A phenylalanine is the lone aromatic residue in an otherwise aliphatic, polar and charged helical site on the target, a DUF4404 domain-containing protein from Chloroflexota. The binder is a 75-residue minibinder.

Target sequence: MEKNELHDLLNQLHQEIKKTKEVDDKGLALLRDLEADIAALLDRSDETFEPVKSSVFKNMSDTIVHFEVTHPTLTDQVTKISDILSGAGI

Starting binder: SISLISLYRKLVKEIKNGDIEEVERTIDEILRNARGANPNAIEMAINLVEKLAERTKDKKMKKLLEKLEKELENI

Modelled complex:
């Protein structure tokens, strides 16, 4: 898997978040936290050497829980990214 | 390979439908796939199952989910 592919998926998710409508206050808070995580992931350099924070995975799972019925495209994109970050893609 | 998150999403649908036998089968499938999974994927699955158990009102389904959570924690 290419680093360019992950960056493309992160940018796509960022754009999907901005387009997301009809969101309750809890959902808005989740999306703000997720957007901050995406920005941090896009800004990472090879020199950080830190693993992805477990809070990122928790925020992604909370987003999936909250939006899976009402926003399937958003949920699908979060699922793809979390699978890549966790190394689940074979 | 089938991701743990995809299996979780299948589990959510089966619980909504009240399909207890399918829930039990999907739980077994989650546990089989978790035994070789990345620790981050297992941790996400634990969080997802925990939250599903919290919002599940049916007592039998809730107990199945709590057992799944504990089994995942032991992997």
């Amino acid at each position: 898997m290419e680093k360019n592919e992950l960056h493309d998926l992160l940018n796509q998710l960022h754009q999907e978040i901005k387009k997301t409508k009809e969101v309750d206050d809890k959902g808005l808070a989740l999306l703000r936290d997720l957007e901050a995580d995406i920005a941090a992931l896009l800004d990472r350099s090879d020199e950080t050497f830190e693993p992805v924070k477990s809070s990122v995975f928790k925020n992604m799972s909370d987003t999936i829980v909250h939006f899976e019925v009402t926003h399937p495209t958003l949920t699908d994109q979060v699922t793809k990214i979390s699978d890549i970050l966790s190394g689940a893609g074979i | 390979s089938i991701s743990l998150i995809s299996l979780y999403r299948k589990l959510v649908k089966e619980i909504k439908n009240g399909d207890i036998e399918e829930v039990e089968r999907t739980i077994d499938e989650i546990l089989r796939n978790a035994r070789g999974a990345n620790p981050n994927a297992i941790e996400m699955a634990i969080n997802l199952v925990e939250k599903l158990a919290e919002r599940t009102k049916d007592k039998k389904m809730k107990k199945l989910l709590e057992k799944l959570e504990k089994e995942l924690e032991n992997i």

All structures and outcomes here come from computational prediction, and none is measured. Each step makes one or more replacements in the parent sequence, meaning the best binder up to that point.

## Step 1: S3→L

Binder S3, in a loop, only grazes target D83. With leucine there, the modelled interaction gets weaker, and the binder has no reliable placement. A hydrophobic side chain is probably a poor neighbour for the carboxylate, which a serine hydroxyl can partner.

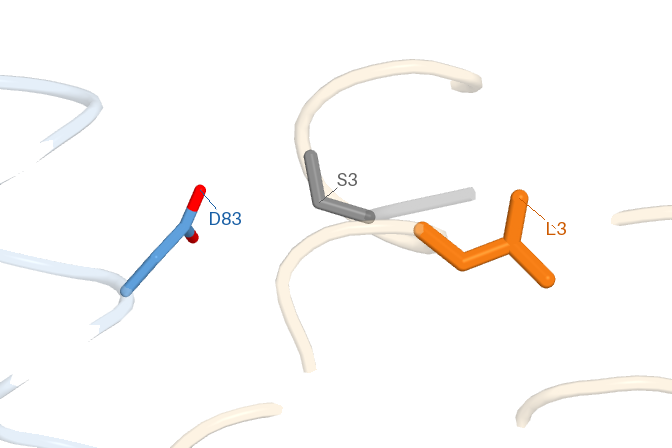
S3→L beside target D83, with the old side chain gray, the new one orange and target residues blue. Only one of the repeated predictions is pictured each time, with dashes for its possible hydrogen bonds; the text follows the consensus of the predictions, so the two can differ.

## Step 2: A41→P

A41, in binder helix 3, lightly brushes target S86. Proline is predicted to be tolerated, but brings no advantage and is not kept. It rests against S86, while binder R9 gains contacts with target T75 and D76. Its place near the start of the helix may explain why proline does no harm.

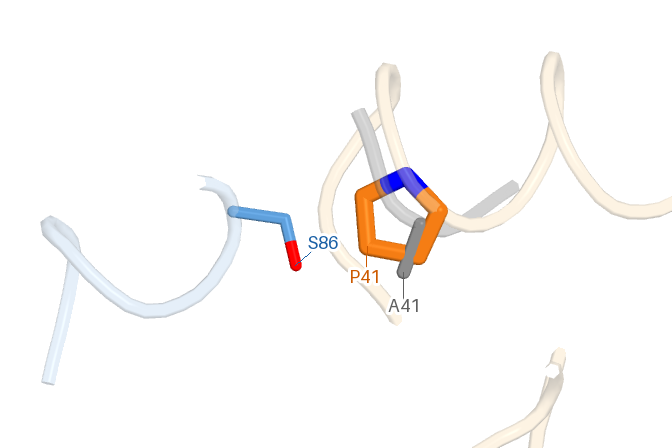
A41→P next to target S86.

## Step 3: V12→A and M44→K

Binder V12, in helix 1, lies against target E68, and M44, in helix 3, sits among target F57, S61 and S82. The modelled interface deteriorates sharply, leaving no dependable bound arrangement. Burying a charge near F57 could be responsible, though the smaller side chain at 12 may contribute.

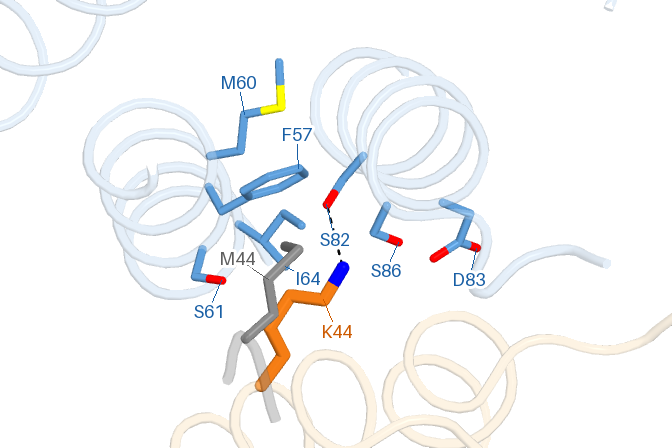
M44→K among target residues including F57, S61 and S82.

## Step 4: Y8→E

Y8, in binder helix 1, makes only marginal contact with target I64, V65 and E68. Predicted affinity is much lower with glutamate, and the binding geometry becomes uncertain. Those light contacts hardly explain so large a loss. Perhaps the ring shelters the hydrophobic patch, or the new carboxylate repels E68.

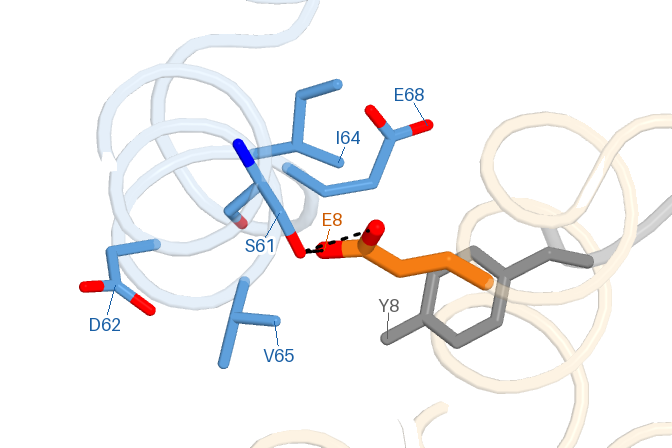
Y8→E near target I64, V65 and E68.

## Step 5: M44→D

This replacement alters only the binder methionine that meets target F57, S61 and S82. Aspartate is predicted to be damaging, and no convincing complex emerges. Short and charged, it presumably cannot reproduce methionine's nonpolar contact with the ring.

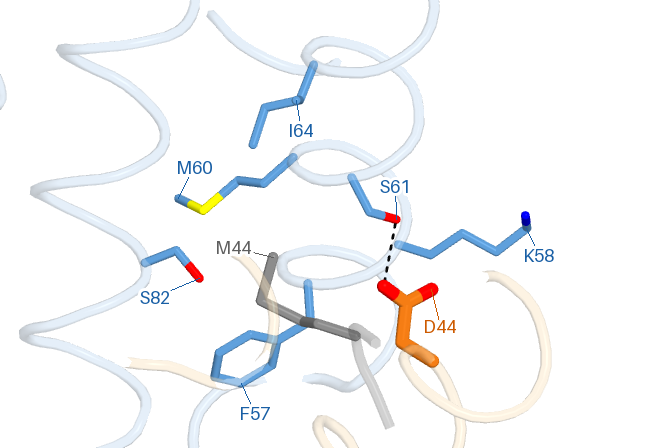
M44→D with target F57, S61, S82 and their neighbours.

## Step 6: M44→Y and L48→V

Binder M44 touches target F57, S61 and S82, and L48, a helical turn along, covers target S61 and I64. The modelled interaction gets far weaker, with no trustworthy placement. Tyrosine may be too bulky and valine too short, but their effects cannot be separated.

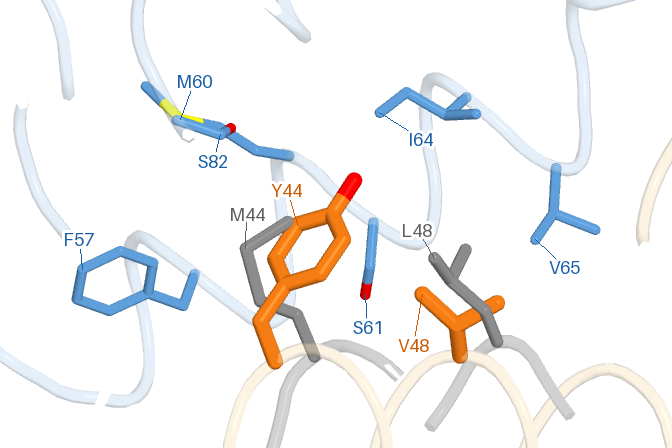
M44→Y and L48→V facing target F57, S61, I64 and S82.

## Step 7: Y8→K and V12→I

In binder helix 1, Y8 skims target I64, V65 and E68, while V12 leans on E68. The pair is predicted to be severely damaging, and the complex is left ill-defined. Removing Y8 has now accompanied a large loss with either charge, which suggests that the ring matters, although isoleucine at 12 could also interfere.

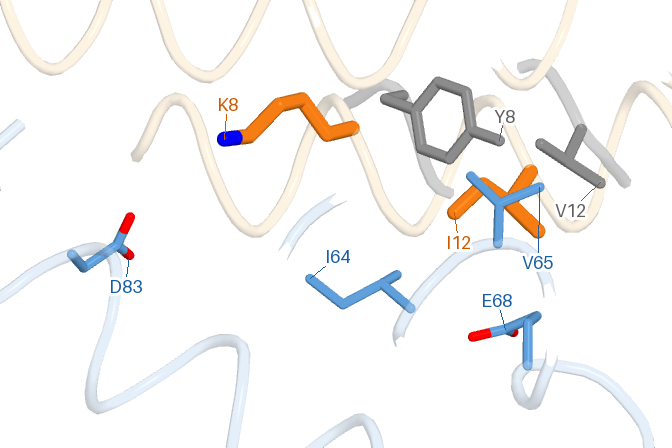
Y8→K and V12→I with target I64, V65 and E68.

## Step 8: I5→V

I5, in binder helix 1, rests on target T79. Predicted affinity is higher with valine, and the replacement enters the parent sequence. V5 still meets T79, and binder R9 now lies against target D76 and hydrogen-bonds to T79. Trimming the side chain by a carbon may let helix 1 settle more closely.

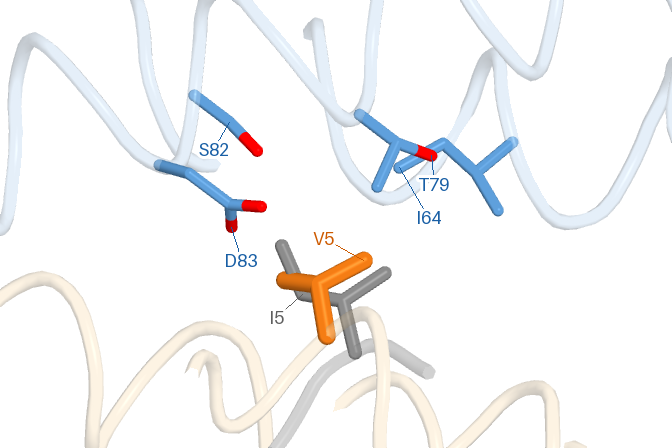
I5→V near target I64, T79, S82 and D83.

## Step 9: N47→F and L48→I

In binder helix 3, N47 hydrogen-bonds to target S61 and D62, and L48 contacts S61 and I64. A large deterioration of the modelled interface follows, and the binder's position is unresolved. Phenylalanine cannot make asparagine's hydrogen bonds, a plausible cause, though branching close to the backbone at 48 may also fit poorly.

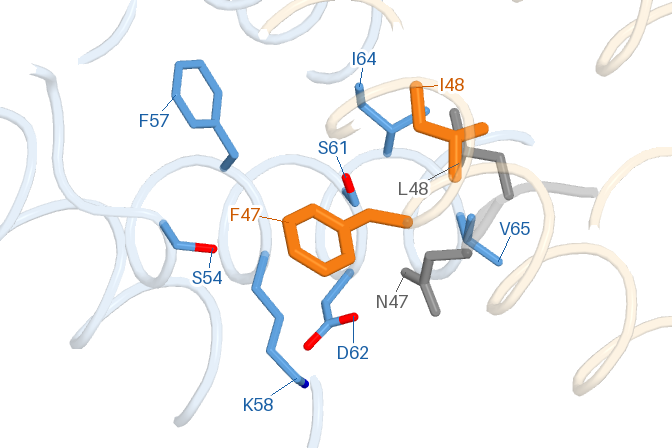
N47→F and L48→I opposite target S61, D62 and I64.

## Step 10: M44→L

In the current parent sequence, M44 nestles among target F57, M60, S61 and S82. Leucine makes the modelled interaction much weaker. It retains only F57, binder N47 loses its hydrogen bonds to target S61 and D62, and binder K51 comes near the like-charged target K58. Hydrophobicity alone seems insufficient here, and the fit probably depends on methionine's slender, flexible shape.

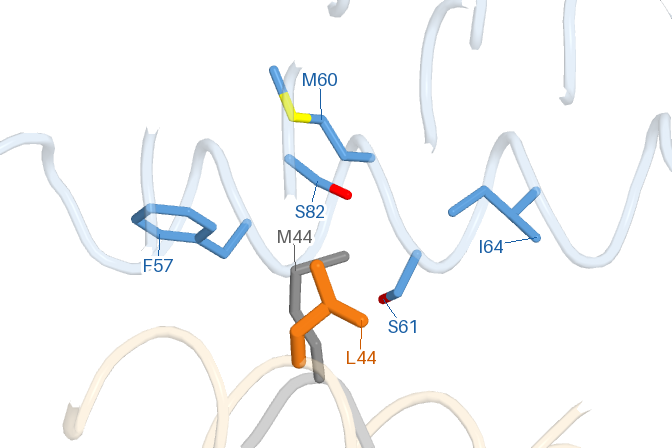
M44→L amid target F57, M60, S61 and S82.

## Step 11: R9→T

From binder helix 1, R9 lies along target T75 and D76, forming a salt bridge with D76 and a hydrogen bond to T79. With threonine, predicted affinity is lower. T9 makes no persistent contact with the target, likely because it lacks both the reach and the positive charge.

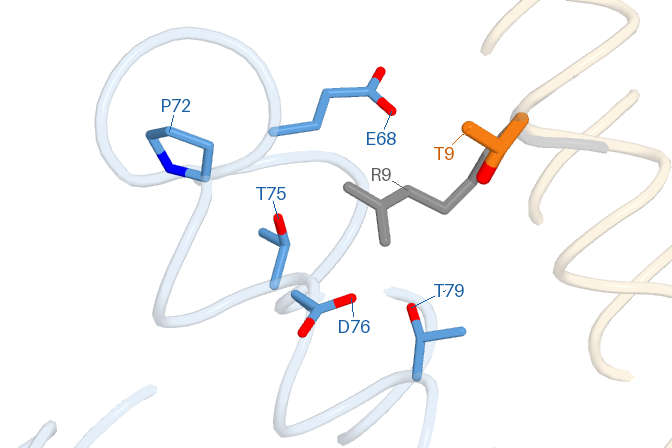
R9→T across from target T75, D76 and T79.

## Step 12: S6→Y and L48→M

Binder S6, in helix 1, is at the fringe of target T79 and D83, and L48 sits on target S61 and I64. The modelled interface improves greatly, and both replacements are carried forward.

M48 lies against target S61 and V65, whereas Y6 finds no lasting partner. Binder K51 gains a salt bridge with target D62 while approaching K58, and M44 loses touch with target M60. The contacts point to flexible methionine fitting this surface better, but neither replacement is tested alone.

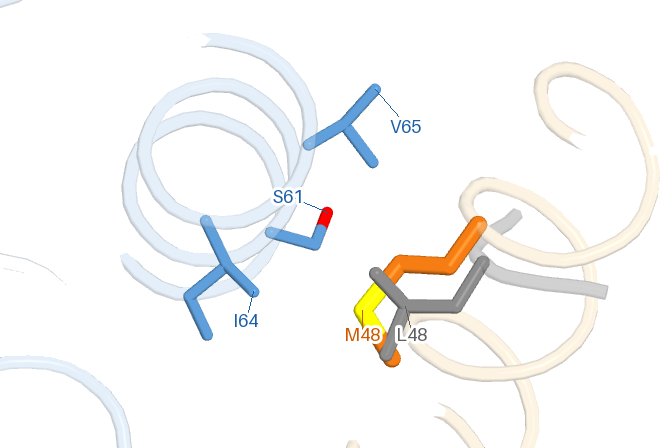
L48→M beside target S61, I64 and V65.

## Step 13: N38→T and N47→Q

Binder loop residue N38 touches target S86, and N47 hydrogen-bonds to target S61 and D62. Together the replacements are predicted to be strongly damaging. T38 contacts target S86 and G87 and bonds to the S86 backbone, and binder N40 and M44 also gain contacts, but Q47 holds only S61. The lost bond to D62 may outweigh those gains, although the threonine cannot be cleared of blame.

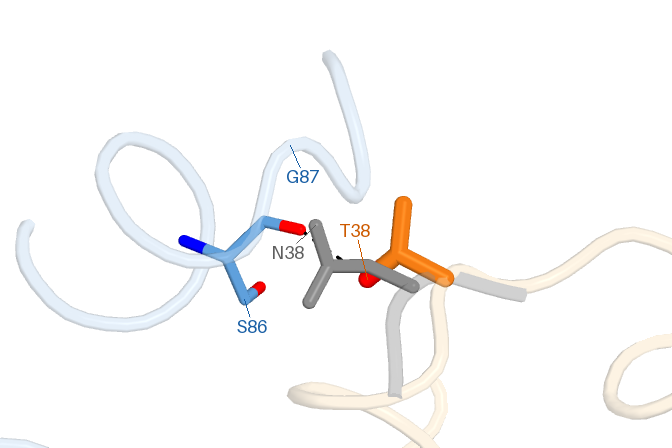
N38→T alongside target S86 and G87.

## Step 14: M44→R

Binder M44 still occupies the patch formed by target F57, S61 and S82. Predicted affinity is far lower with arginine, which yields no credible bound structure. Arginine has length and flexibility, but its broad, charged tip is probably hard to accommodate here.

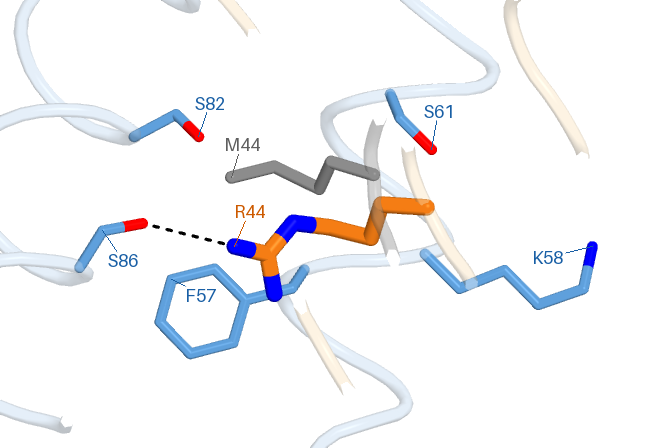
M44→R near target F57, K58, S61 and S82.

## Step 15: S3→L and M44→I

Binder S3 now hydrogen-bonds to target D83, while M44 meets target F57, S61 and S82. The modelled interaction weakens drastically, and the binder cannot be placed with confidence. Both changes may contribute, since S3→L is unfavourable alone in step 1 and isoleucine is branched, like the leucine of step 10.

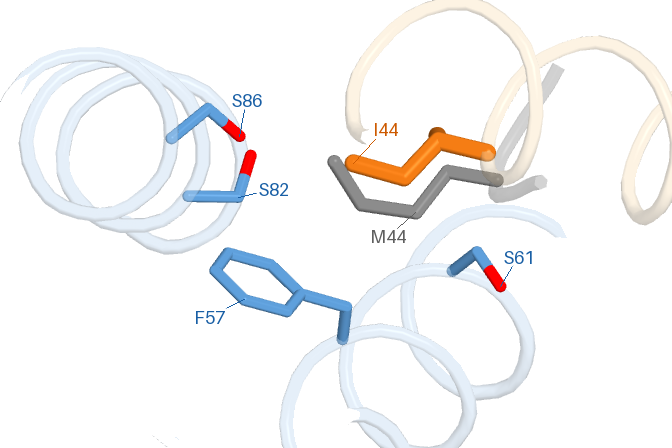
M44→I with target F57, S61, S82 and S86.

## Step 16: R9→K and R55→N

Binder R9 contacts target I64, T75 and T79 and pairs with D76, while R55, in helix 3, scarcely reaches target V65. Predicted affinity is essentially unchanged, so the parent sequence stays. K9 forms salt bridges with target E68 and D76 and hydrogen bonds to T75 and T79, and N55 has no stable contact. This suggests that either long cation can serve at 9, and that R55 adds little.

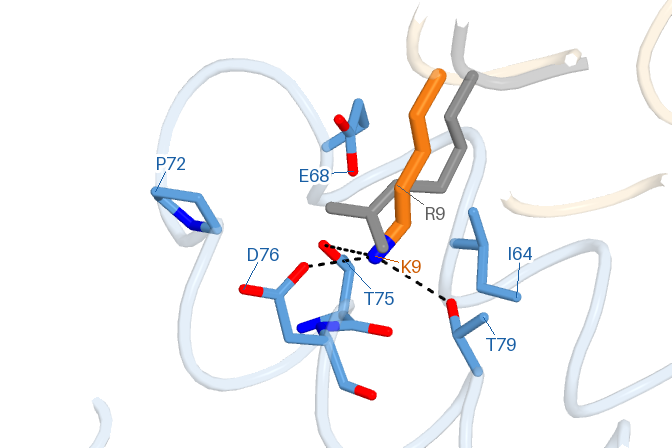
R9→K among target E68, T75, D76 and T79.

## Step 17: N38→S and K51→Q

Binder N38 rests on target S86. K51, in helix 3, touches target V65 and forms a salt bridge with D62, but lies close to the positive target K58. The combination is predicted to be advantageous, and both replacements join the parent sequence.

S38 hydrogen-bonds to the S86 backbone, Q51 keeps V65 and hydrogen-bonds to D62, and binder V5 gains target I64. Relief of charge repulsion, a better-seated loop, or both could account for the gain.

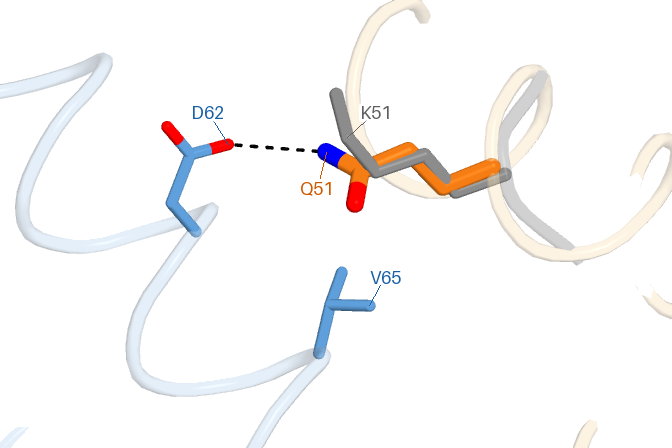
K51→Q next to target D62 and V65.

## Step 18: V5→Q

Binder V5 sits against target I64 and T79. The modelled interface deteriorates with glutamine, so valine remains. Q5 keeps I64 and hydrogen-bonds to target S82, but gives up T79. The new polar bond apparently does not repay the loss of compact nonpolar packing.

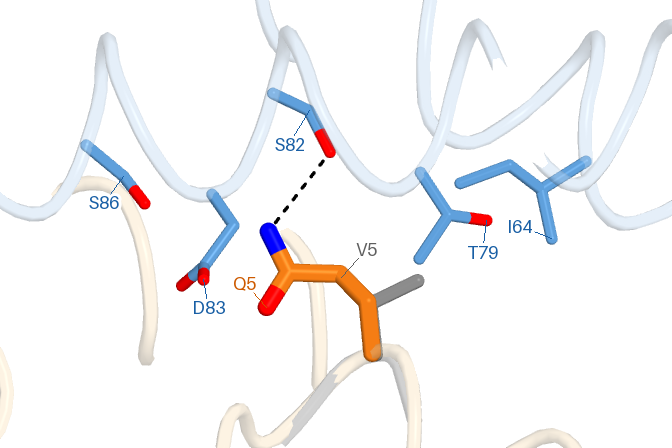
V5→Q near target I64, T79 and S82.

## The resulting design

The best design is that of step 17, carrying I5→V, S6→Y, N38→S, L48→M and K51→Q. Its modelled interaction is far stronger than that of the starting binder, and its interface is predicted with confidence.

Final binder: SISLVYLYRKLVKEIKNGDIEEVERTIDEILRNARGASPNAIEMAINMVEQLAERTKDKKMKKLLEKLEKELENI

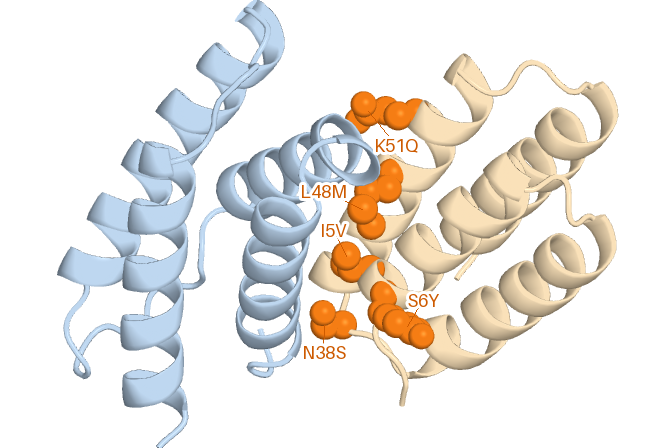
The whole final complex, with the target pale blue, the binder pale orange and side chains that differ from the start as orange spheres.

## What the target wants

On binder helix 3, the predictions favour methionine at 44, against target F57, S61 and S82. Leucine, aspartate and arginine each do worse there, as do paired changes involving lysine, tyrosine or isoleucine. The favoured neighbours, judged only from paired replacements, are methionine at 48 over target S61, I64 and V65, asparagine at 47 bonding to S61 and D62, and neutral glutamine at 51 reaching D62.

On helix 1, they favour a small hydrophobic residue at 5 against target I64 and T79, tyrosine at 8 beside I64, and a long cation at 9 for target E68 and D76. In the loops, serines at 3 and 38 supply hydrogen bonds to target D83 and the S86 backbone, respectively.

The predictions argue against charge or branching at 44, charge at 8, a short side chain at 9, glutamine at 5 and leucine at 3. More tentatively, they discourage giving up the hydrogen bonds at 47 or placing a positive charge near target K58.